Biochemist: The target is a pentacotripeptide-repeat region of a PRORP domain-containing protein from Asparagus officinalis: MIDEMRKRKIKPNSTTFTNAISGFYREQKLEDVDKVLVLMKEYGLNPGSNSVYNVRIEGLCKLKRTREAKDLYREMLLKGMKPNWVTYNHLIVGFCKEGMLEEAKRVYEEMGKKRVVPGEGGCYFSLIHYLCQGGDFEAALGVFKDAMRKNWMPGFKTMKMLVNGLVKIGKVEEGKEIVEKIKEKFPTKAEMWKEVEESFPKQ

The starting design is a 79-residue minibinder: SLSREEKAEIVRNAVTEVYWNLRRDVDNNPDPNLTEAQIEARLLPLLEAVYQMALEFGFSPEEAKAIMEALLAKVEAER

Folding the sequences together gives this model.
């Protein structure tokens, strides 16, 4: 393998260095991350790019150190950088997985204020799921409506949690509207909702 | 500047990460037609980038090869 490798002469780039950064986060060797950042600069690469910040933010989030990842996000803002959708996704999911739902909601609101366009629905689904687990069904409804505007639908288990939770807090009509929209979008799965619809309180 | 051993550790860590990221991706997306030779072919350009990084750190071709081959043998044995 190594002999074949020498024939190809592929040059290192930022991804080569960020692979090392990711590995050092996994091993909790944060001092070694700083060493890689120094080397990137010495070899003409930008350790202060959005991509490098996102790798560092992701690494801290995976270690359940999302508060420290948010410090890197603030550092980006202080430098006049524009964090992208990937930045917000890592922070929202990280805070959710650590049970820090108020922090996750604040980051989600900041993403909306800055009009960051998400590339996928992952952080929406995670936020809805964890808000429902935490009993904040009103906030989960708001995030669900945002996801629906982008035609992103959470899985059945998450949707059932949201609908049942809305009923529990007296928002029965909103729960019925959600079920109706799901049945319109996924008519072949309408039978799955029958038991939930039968559980709605009678007027 | 970083010491020679510090640079060697960065090289070893990059090899380990490249190897296991690819193996995890293969495991998470099973393809019964995917051969070990095809997996090795995917791995080769990623490892070549790490090898060139080691050369830029000032390791000789022989030193870079030795570091990477020793680690690749270790991670293959652990798989």
């Amino acid at each position: 393998m190594i002999d074949e490798m020498r024939k190809r002469k592929i040059k290192p780039n930022s991804t080569t260095f960020t692979n090392a950064i990711s590995g050092f986060y996994r091993e909790q060797k944060l001092e070694d991350v700083d060493k890689v950042l120094v080397l990137m600069k010495e070899y003409g690469l930008n350790p202060g790019s959005n991509s490098v910040y996102n790798v560092r933010i992701e690494g801290l989030c995976k270690l359940k150190r999302t508060r420290e990842a948010k410090d890197l996000y603030r550092e980006m803002l202080l430098k006049g950088m524009k964090p992208n959708w990937v930045t917000y996704n890592h922070l929202i999911v990280g805070f959710c997985k650590e049970g820090m739902l108020e922090e996750a909601k604040r980051v989600y609101e900041e993403m909306g204020k800055k009009r960051v366009v998400p590339g996928e629905g992952g952080c929406y689904f995670s936020l809805i799921h964890y808000l429902c687990q935490g009993g904040d069904f009103e906030a989960a409804l708001g995030v669900f409506k945002d996801a629906m505007r982008k035609n992103w639908m959470p899985g059945f288990k998450t949707m059932k949690m949201l609908v049942n939770g809305l009923v529990k807090i007296g928002k029965v009509e909103e729960g019925k509207e959600i079920v109706e929209k799901i049945k319109e979008k996924f008519p072949t799965k309408a039978e799955m909702w029958k038991e939930v619809e039968e559980s709605f309180p009678k007027q | 500047s970083l010491s020679r051993e510090e640079k060697a550790e960065i090289v070893r860590n990059a090899v380990t990460e490249v190897y296991w990221n690819l193996r995890r991706d293969v495991d998470n997306n099973p393809d019964p037609n995917l051969t070990e030779a095809q997996i090795e072919a995917r791995l080769l350009p990623l490892l070549e980038a790490v090898y060139q990084m080691a050369l830029e750190f000032g390791f000789s071709p022989e030193e870079a090869k030795a570091i990477m081959e020793a680690l690749l043998a270790k991670v293959e044995a652990e798989r």

How does it sit on the target?

Structural biologist: Binder helix 1 lies along the target from Asn19 to Lys29. Helix 2 covers the target's N-terminal stretch and reaches its Phe17, Leu39 and Tyr43, while helix 3 rests on target Ile2. The structures and all effects on binding are computed rather than measured, reflecting how a prediction model rates the interface.

Biochemist: What does Pro61Gln do in binder helix 3?

Structural biologist: It ranks about level with the start, which remains the current lead. Proline only grazes target Arg6. Glutamine hydrogen-bonds to it, with no evident benefit.

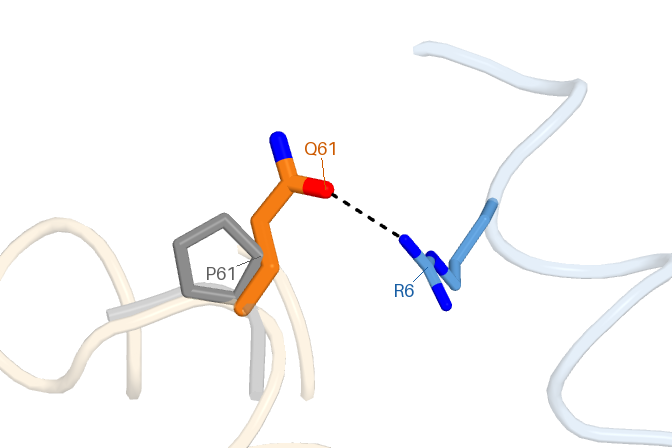
Pro61Gln beside target Arg6, with the old side chain gray, the new one orange and target residues blue. In every panel, a dashed line is a polar contact in that particular model; the text goes by what most predictions agree on, which may be fewer bonds.

Biochemist: And Asn13Gly in helix 1?

Structural biologist: That is a predicted loss. The asparagine lies against target Gly23 and Phe24 and hydrogen-bonds to the latter's backbone. With glycine, the binder cannot be placed reliably, so there are no new contacts to interpret.

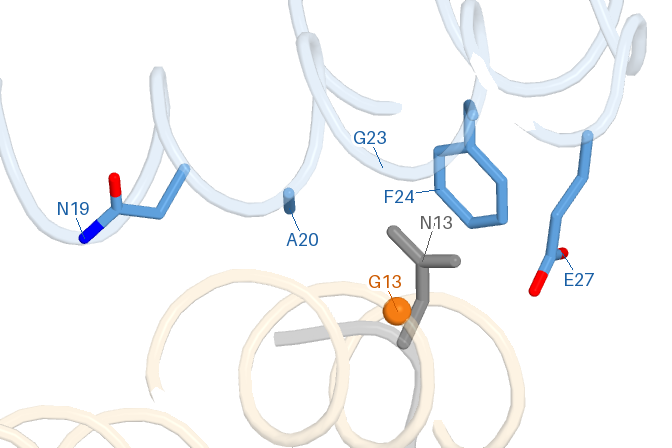
Asn13Gly near target Gly23, Phe24 and Glu27.

Biochemist: How does Phe57Trp fare in helix 2?

Structural biologist: It ranks lower. Phenylalanine nestles among target Phe17, Leu39 and Tyr43. Tryptophan keeps Leu39 and hydrogen-bonds to Tyr43 but loses Phe17, suggesting that the larger ring fits this hydrophobic patch less well.

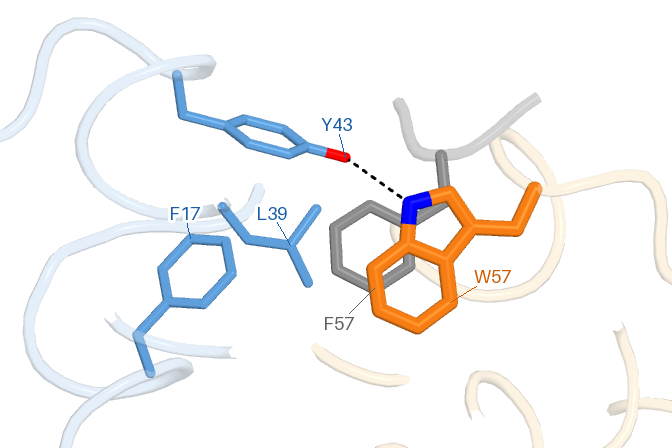
Phe57Trp with target Phe17, Leu39 and Tyr43.

Biochemist: What about Glu17Asp in helix 1?

Structural biologist: The prediction is a loss. Both acids form a salt bridge with target Arg26 and touch its Asn19. The shorter aspartate trades packing against target Ser22 and Gly23 for a hydrogen bond to Ser22, perhaps holding its charge awkwardly close to the meeting helices.

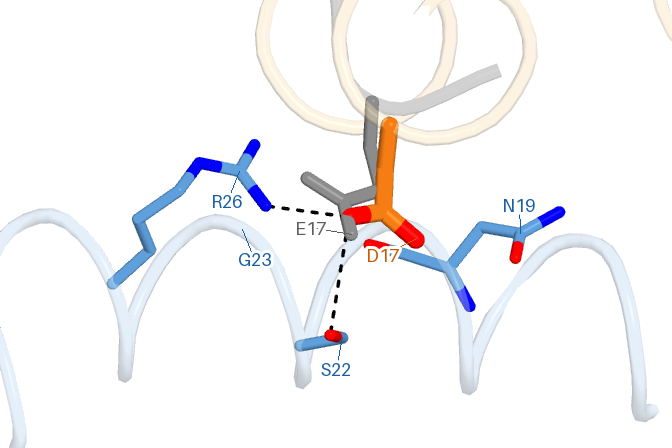
Glu17Asp with target Asn19, Ser22, Gly23 and Arg26.

Biochemist: And Ala49Gly in helix 2?

Structural biologist: It is a predicted gain and becomes the current lead. Either residue merely brushes target Ile10, Lys11, Pro12 and Thr16, so local contacts do not explain it. Elsewhere, binder Tyr51 gains target Ile2 while binder Phe57 loses target Tyr43, so the helix may settle differently without the methyl group.

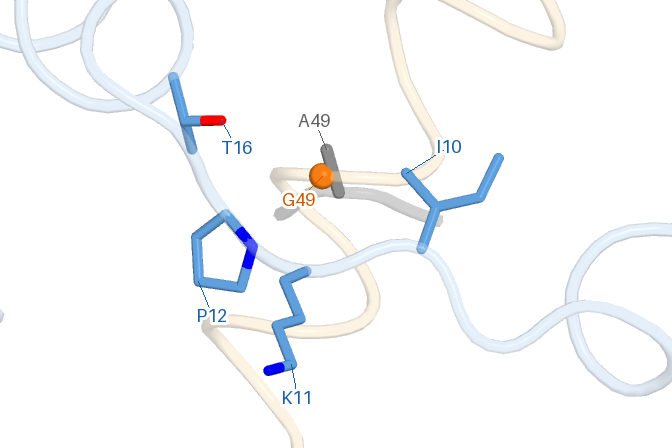
Ala49Gly near target Ile10, Lys11, Pro12 and Thr16.

Biochemist: What happens with Glu9Arg in helix 1?

Structural biologist: It ranks far lower than the current lead. Glutamate pairs with target Lys29, though it lies near target Asp32. Arginine pairs with Asp32 instead and approaches target Lys35, while still touching target Phe24. The two lysines probably make this spot better suited to an acid.

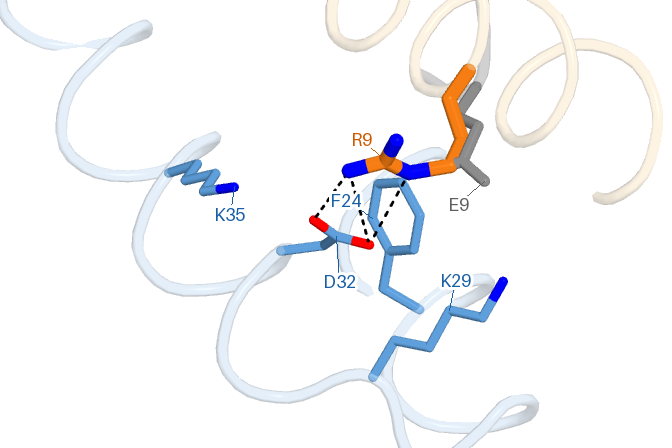
Glu9Arg with target Phe24, Lys29, Asp32 and Lys35.

Biochemist: And Tyr51Phe in helix 2?

Structural biologist: This change brings a predicted loss. Both rings lie against target Met5 and Arg6, but the contact with target Ile2 disappears along with the hydroxyl. Tyrosine's extra reach may help seat the helix.

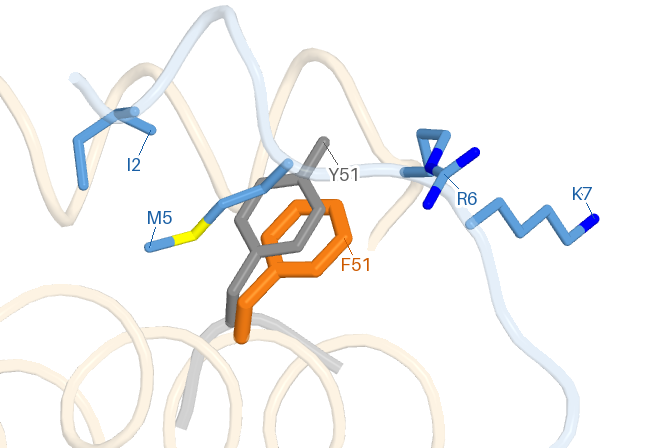
Tyr51Phe with target Ile2, Met5 and Arg6.

Biochemist: How about Ile10Met in binder helix 1?

Structural biologist: That is a large predicted loss. The isoleucine fits against target Phe24 and Val36, whereas the methionine variant has no dependable binding arrangement. A compact, branched side chain may anchor this spot better than a long, flexible one.

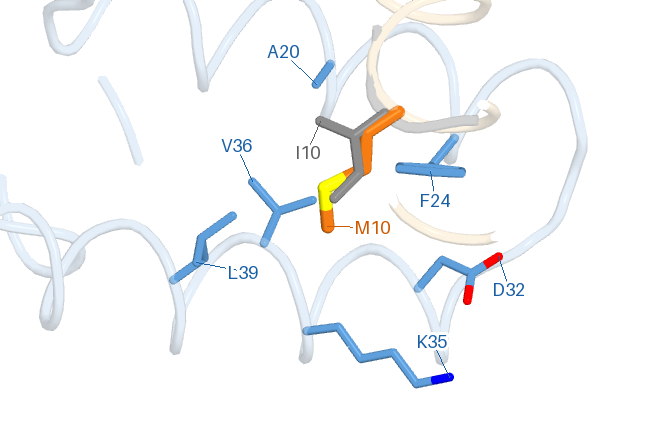
Ile10Met near target Phe24, Val36 and Leu39.

Biochemist: What does Phe57Leu do?

Structural biologist: It ranks far lower. In this background both side chains touch target Leu39, so the contacts do not account for the drop. Taken with the tryptophan variant, it suggests a preference for a flat ring of phenylalanine's size.

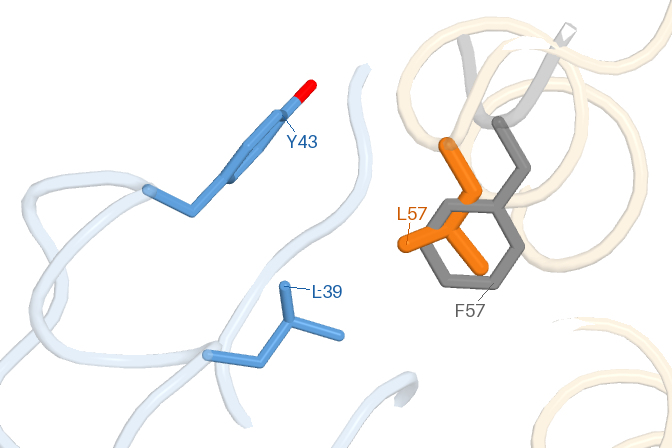
Phe57Leu beside target Leu39 and Tyr43.

Biochemist: And Asn13Ala?

Structural biologist: It ranks higher and joins Ala49Gly in the current lead. Asparagine here touches target Gly23 and Phe24 and hydrogen-bonds to target Glu27. Alanine gives up that bond and sits against target Ala20 and Phe24. Its methyl group may offer close packing and helix stability that glycine cannot.

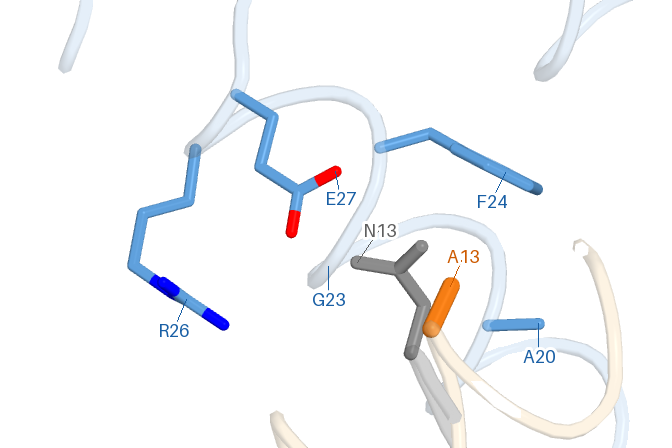
Asn13Ala with target Ala20, Gly23, Phe24 and Glu27.

Biochemist: What about Glu17Gly?

Structural biologist: It gives a predicted gain and is carried into the current lead. The salt bridge to target Arg26 goes, and glycine scarcely reaches target Asn19, Ser22 and Gly23. However, binder Thr16 now meets target Gly23, binder Trp20 rests on target Arg26, and binder Asn21 hydrogen-bonds to target Asn19. Removing the side chain seems to let the helices close up in a way that shortening it to aspartate does not.

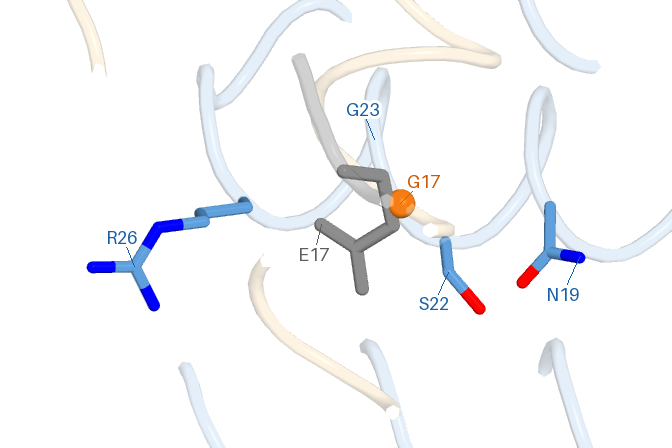
Glu17Gly with target Asn19, Ser22, Gly23 and Arg26.

Biochemist: How does Glu48Asp fare in helix 2?

Structural biologist: The ranking hardly moves, so glutamate stays. Aspartate keeps the contact with target Met5 but drops the salt bridge to target Arg8, which suggests that this bridge contributes little.

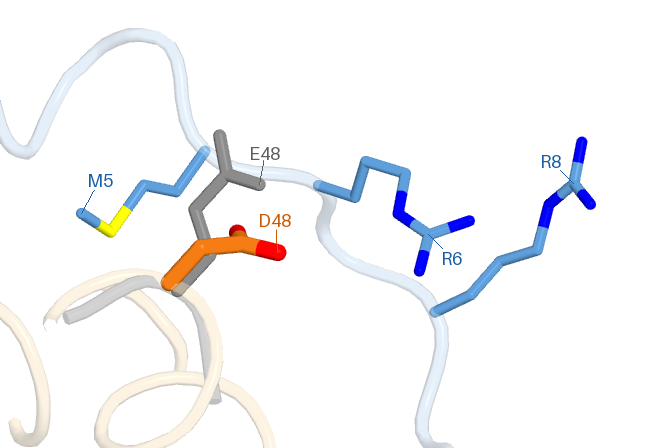
Glu48Asp near target Met5, Arg6 and Arg8.

Biochemist: And Trp20His in helix 1?

Structural biologist: It is roughly a tie, and the current lead keeps tryptophan. Histidine also lies against target Arg26 and adds a hydrogen bond to it. Either ring appears to be an adequate partner for the arginine.

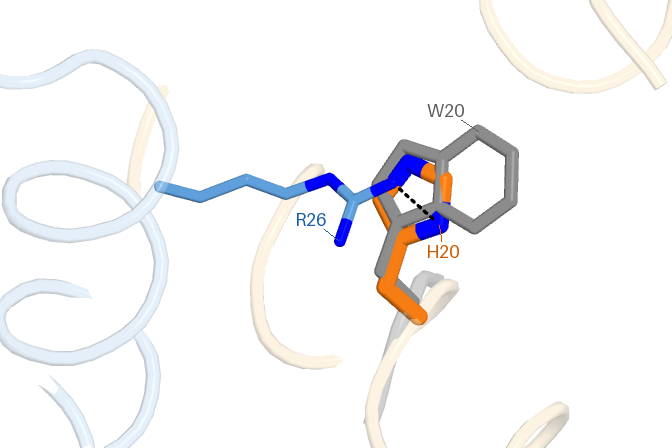
Trp20His beside target Arg26.

Biochemist: What happens with Met53Glu in helix 2?

Structural biologist: The predicted loss is large. Methionine spans target Pro12, Thr16 and Phe17, but glutamate keeps only Thr16, to which it hydrogen-bonds. The binder shifts, and its Ile10 leaves target Phe24 and Val36. A charge is probably too costly to bury in this largely nonpolar patch.

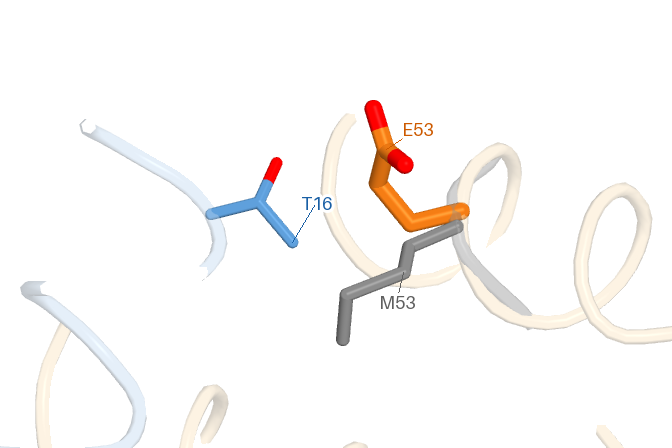
Met53Glu beside target Thr16, with the old binder laid onto the new pose.

Biochemist: How about Ala13Tyr?

Structural biologist: This variant ranks lower. Tyrosine keeps target Gly23 and Phe24 and extends to target Glu27 and Lys29, but loses alanine's contact with target Ala20. Although it touches more of the surface, its bulk may hinder a close fit.

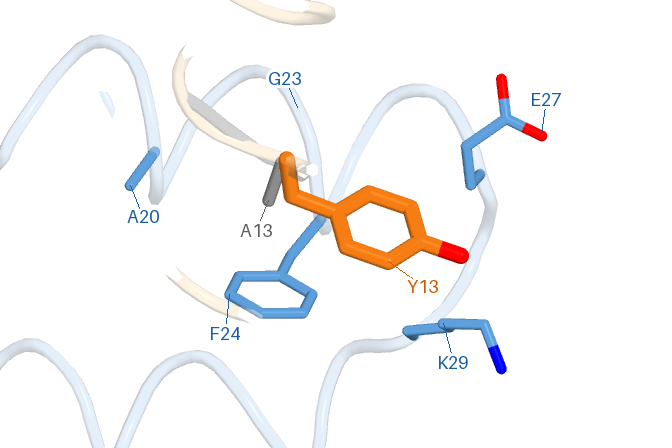
Ala13Tyr with target Ala20, Phe24, Glu27 and Lys29.

Biochemist: And Ala13Asn?

Structural biologist: It ranks about the same, so alanine stays. Asparagine holds target Gly23 and Phe24 but not Ala20. Alanine's earlier advantage may therefore depend on its surroundings, which now include binder Gly17 one helical turn away.

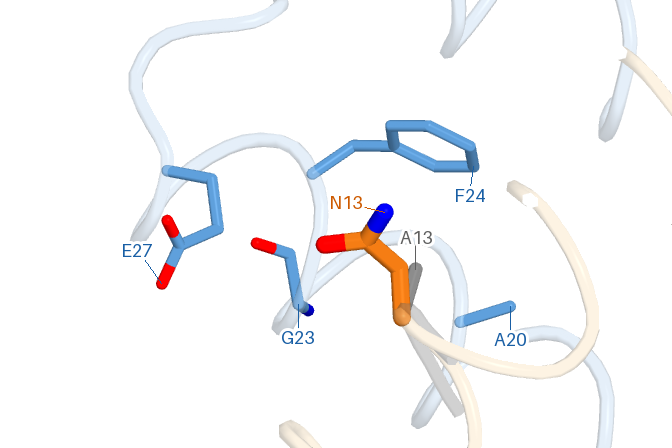
Ala13Asn with target Ala20, Gly23, Phe24 and Glu27.

Biochemist: What does Glu56Ala do in helix 2?

Structural biologist: There is no clear predicted gain or loss, and the current lead stands. Alanine gives up a salt bridge to target Lys11, still touches target Pro12 and Tyr43, and hydrogen-bonds to Tyr43 through its backbone. The charge seems dispensable.

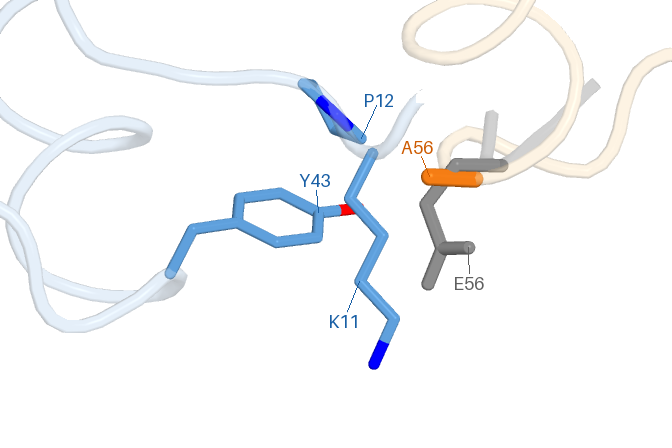
Glu56Ala with target Lys11, Pro12 and Tyr43.

Biochemist: Which design ranks highest overall?

Structural biologist: The one carrying Asn13Ala/Glu17Gly/Ala49Gly. It ranks far higher than the start, and its interface is predicted with confidence. Its sequence is: SLSREEKAEIVRAAVTGVYWNLRRDVDNNPDPNLTEAQIEARLLPLLEGVYQMALEFGFSPEEAKAIMEALLAKVEAER

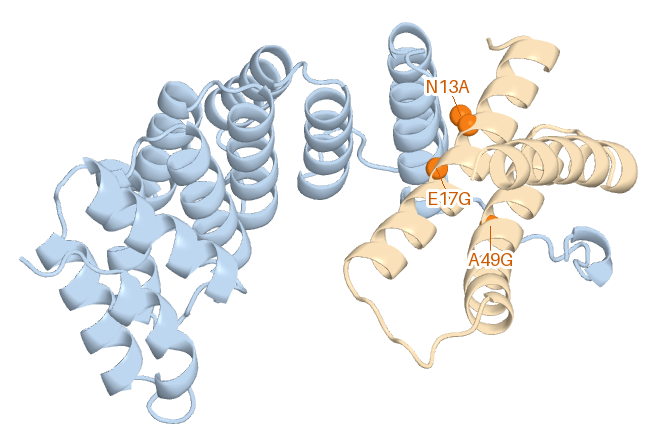
The whole final complex, with the target pale blue, the binder pale orange and Asn13Ala/Glu17Gly/Ala49Gly marked as orange spheres.

Biochemist: So what does this target want from a binder?

Structural biologist: The predictions favor well-fitted hydrophobic anchors: binder Ile10 against target Phe24 and Val36, binder Met53 against target Pro12, Thr16 and Phe17, and binder Phe57 against target Leu39 and Tyr43. They also favor tyrosine at binder position 51, over target Met5 and Arg6, and an acid at binder position 9, facing target Lys29.

Between those anchors, they prefer small binder residues: glycine at 17 and 49, and alanine at 13, where asparagine does about as well once Gly17 is present. There is more freedom at binder positions 20, 48, 56 and 61, where adding a hydrogen bond or removing a salt bridge makes little predicted difference.

On the binder, the predictions argue against glycine or a bulky ring at 13, an acid at 17 or 53, arginine at 9, and removing the hydroxyl at 51. Even other hydrophobic residues rank lower at 10 and 57, so shape appears to matter there as well as nonpolar character.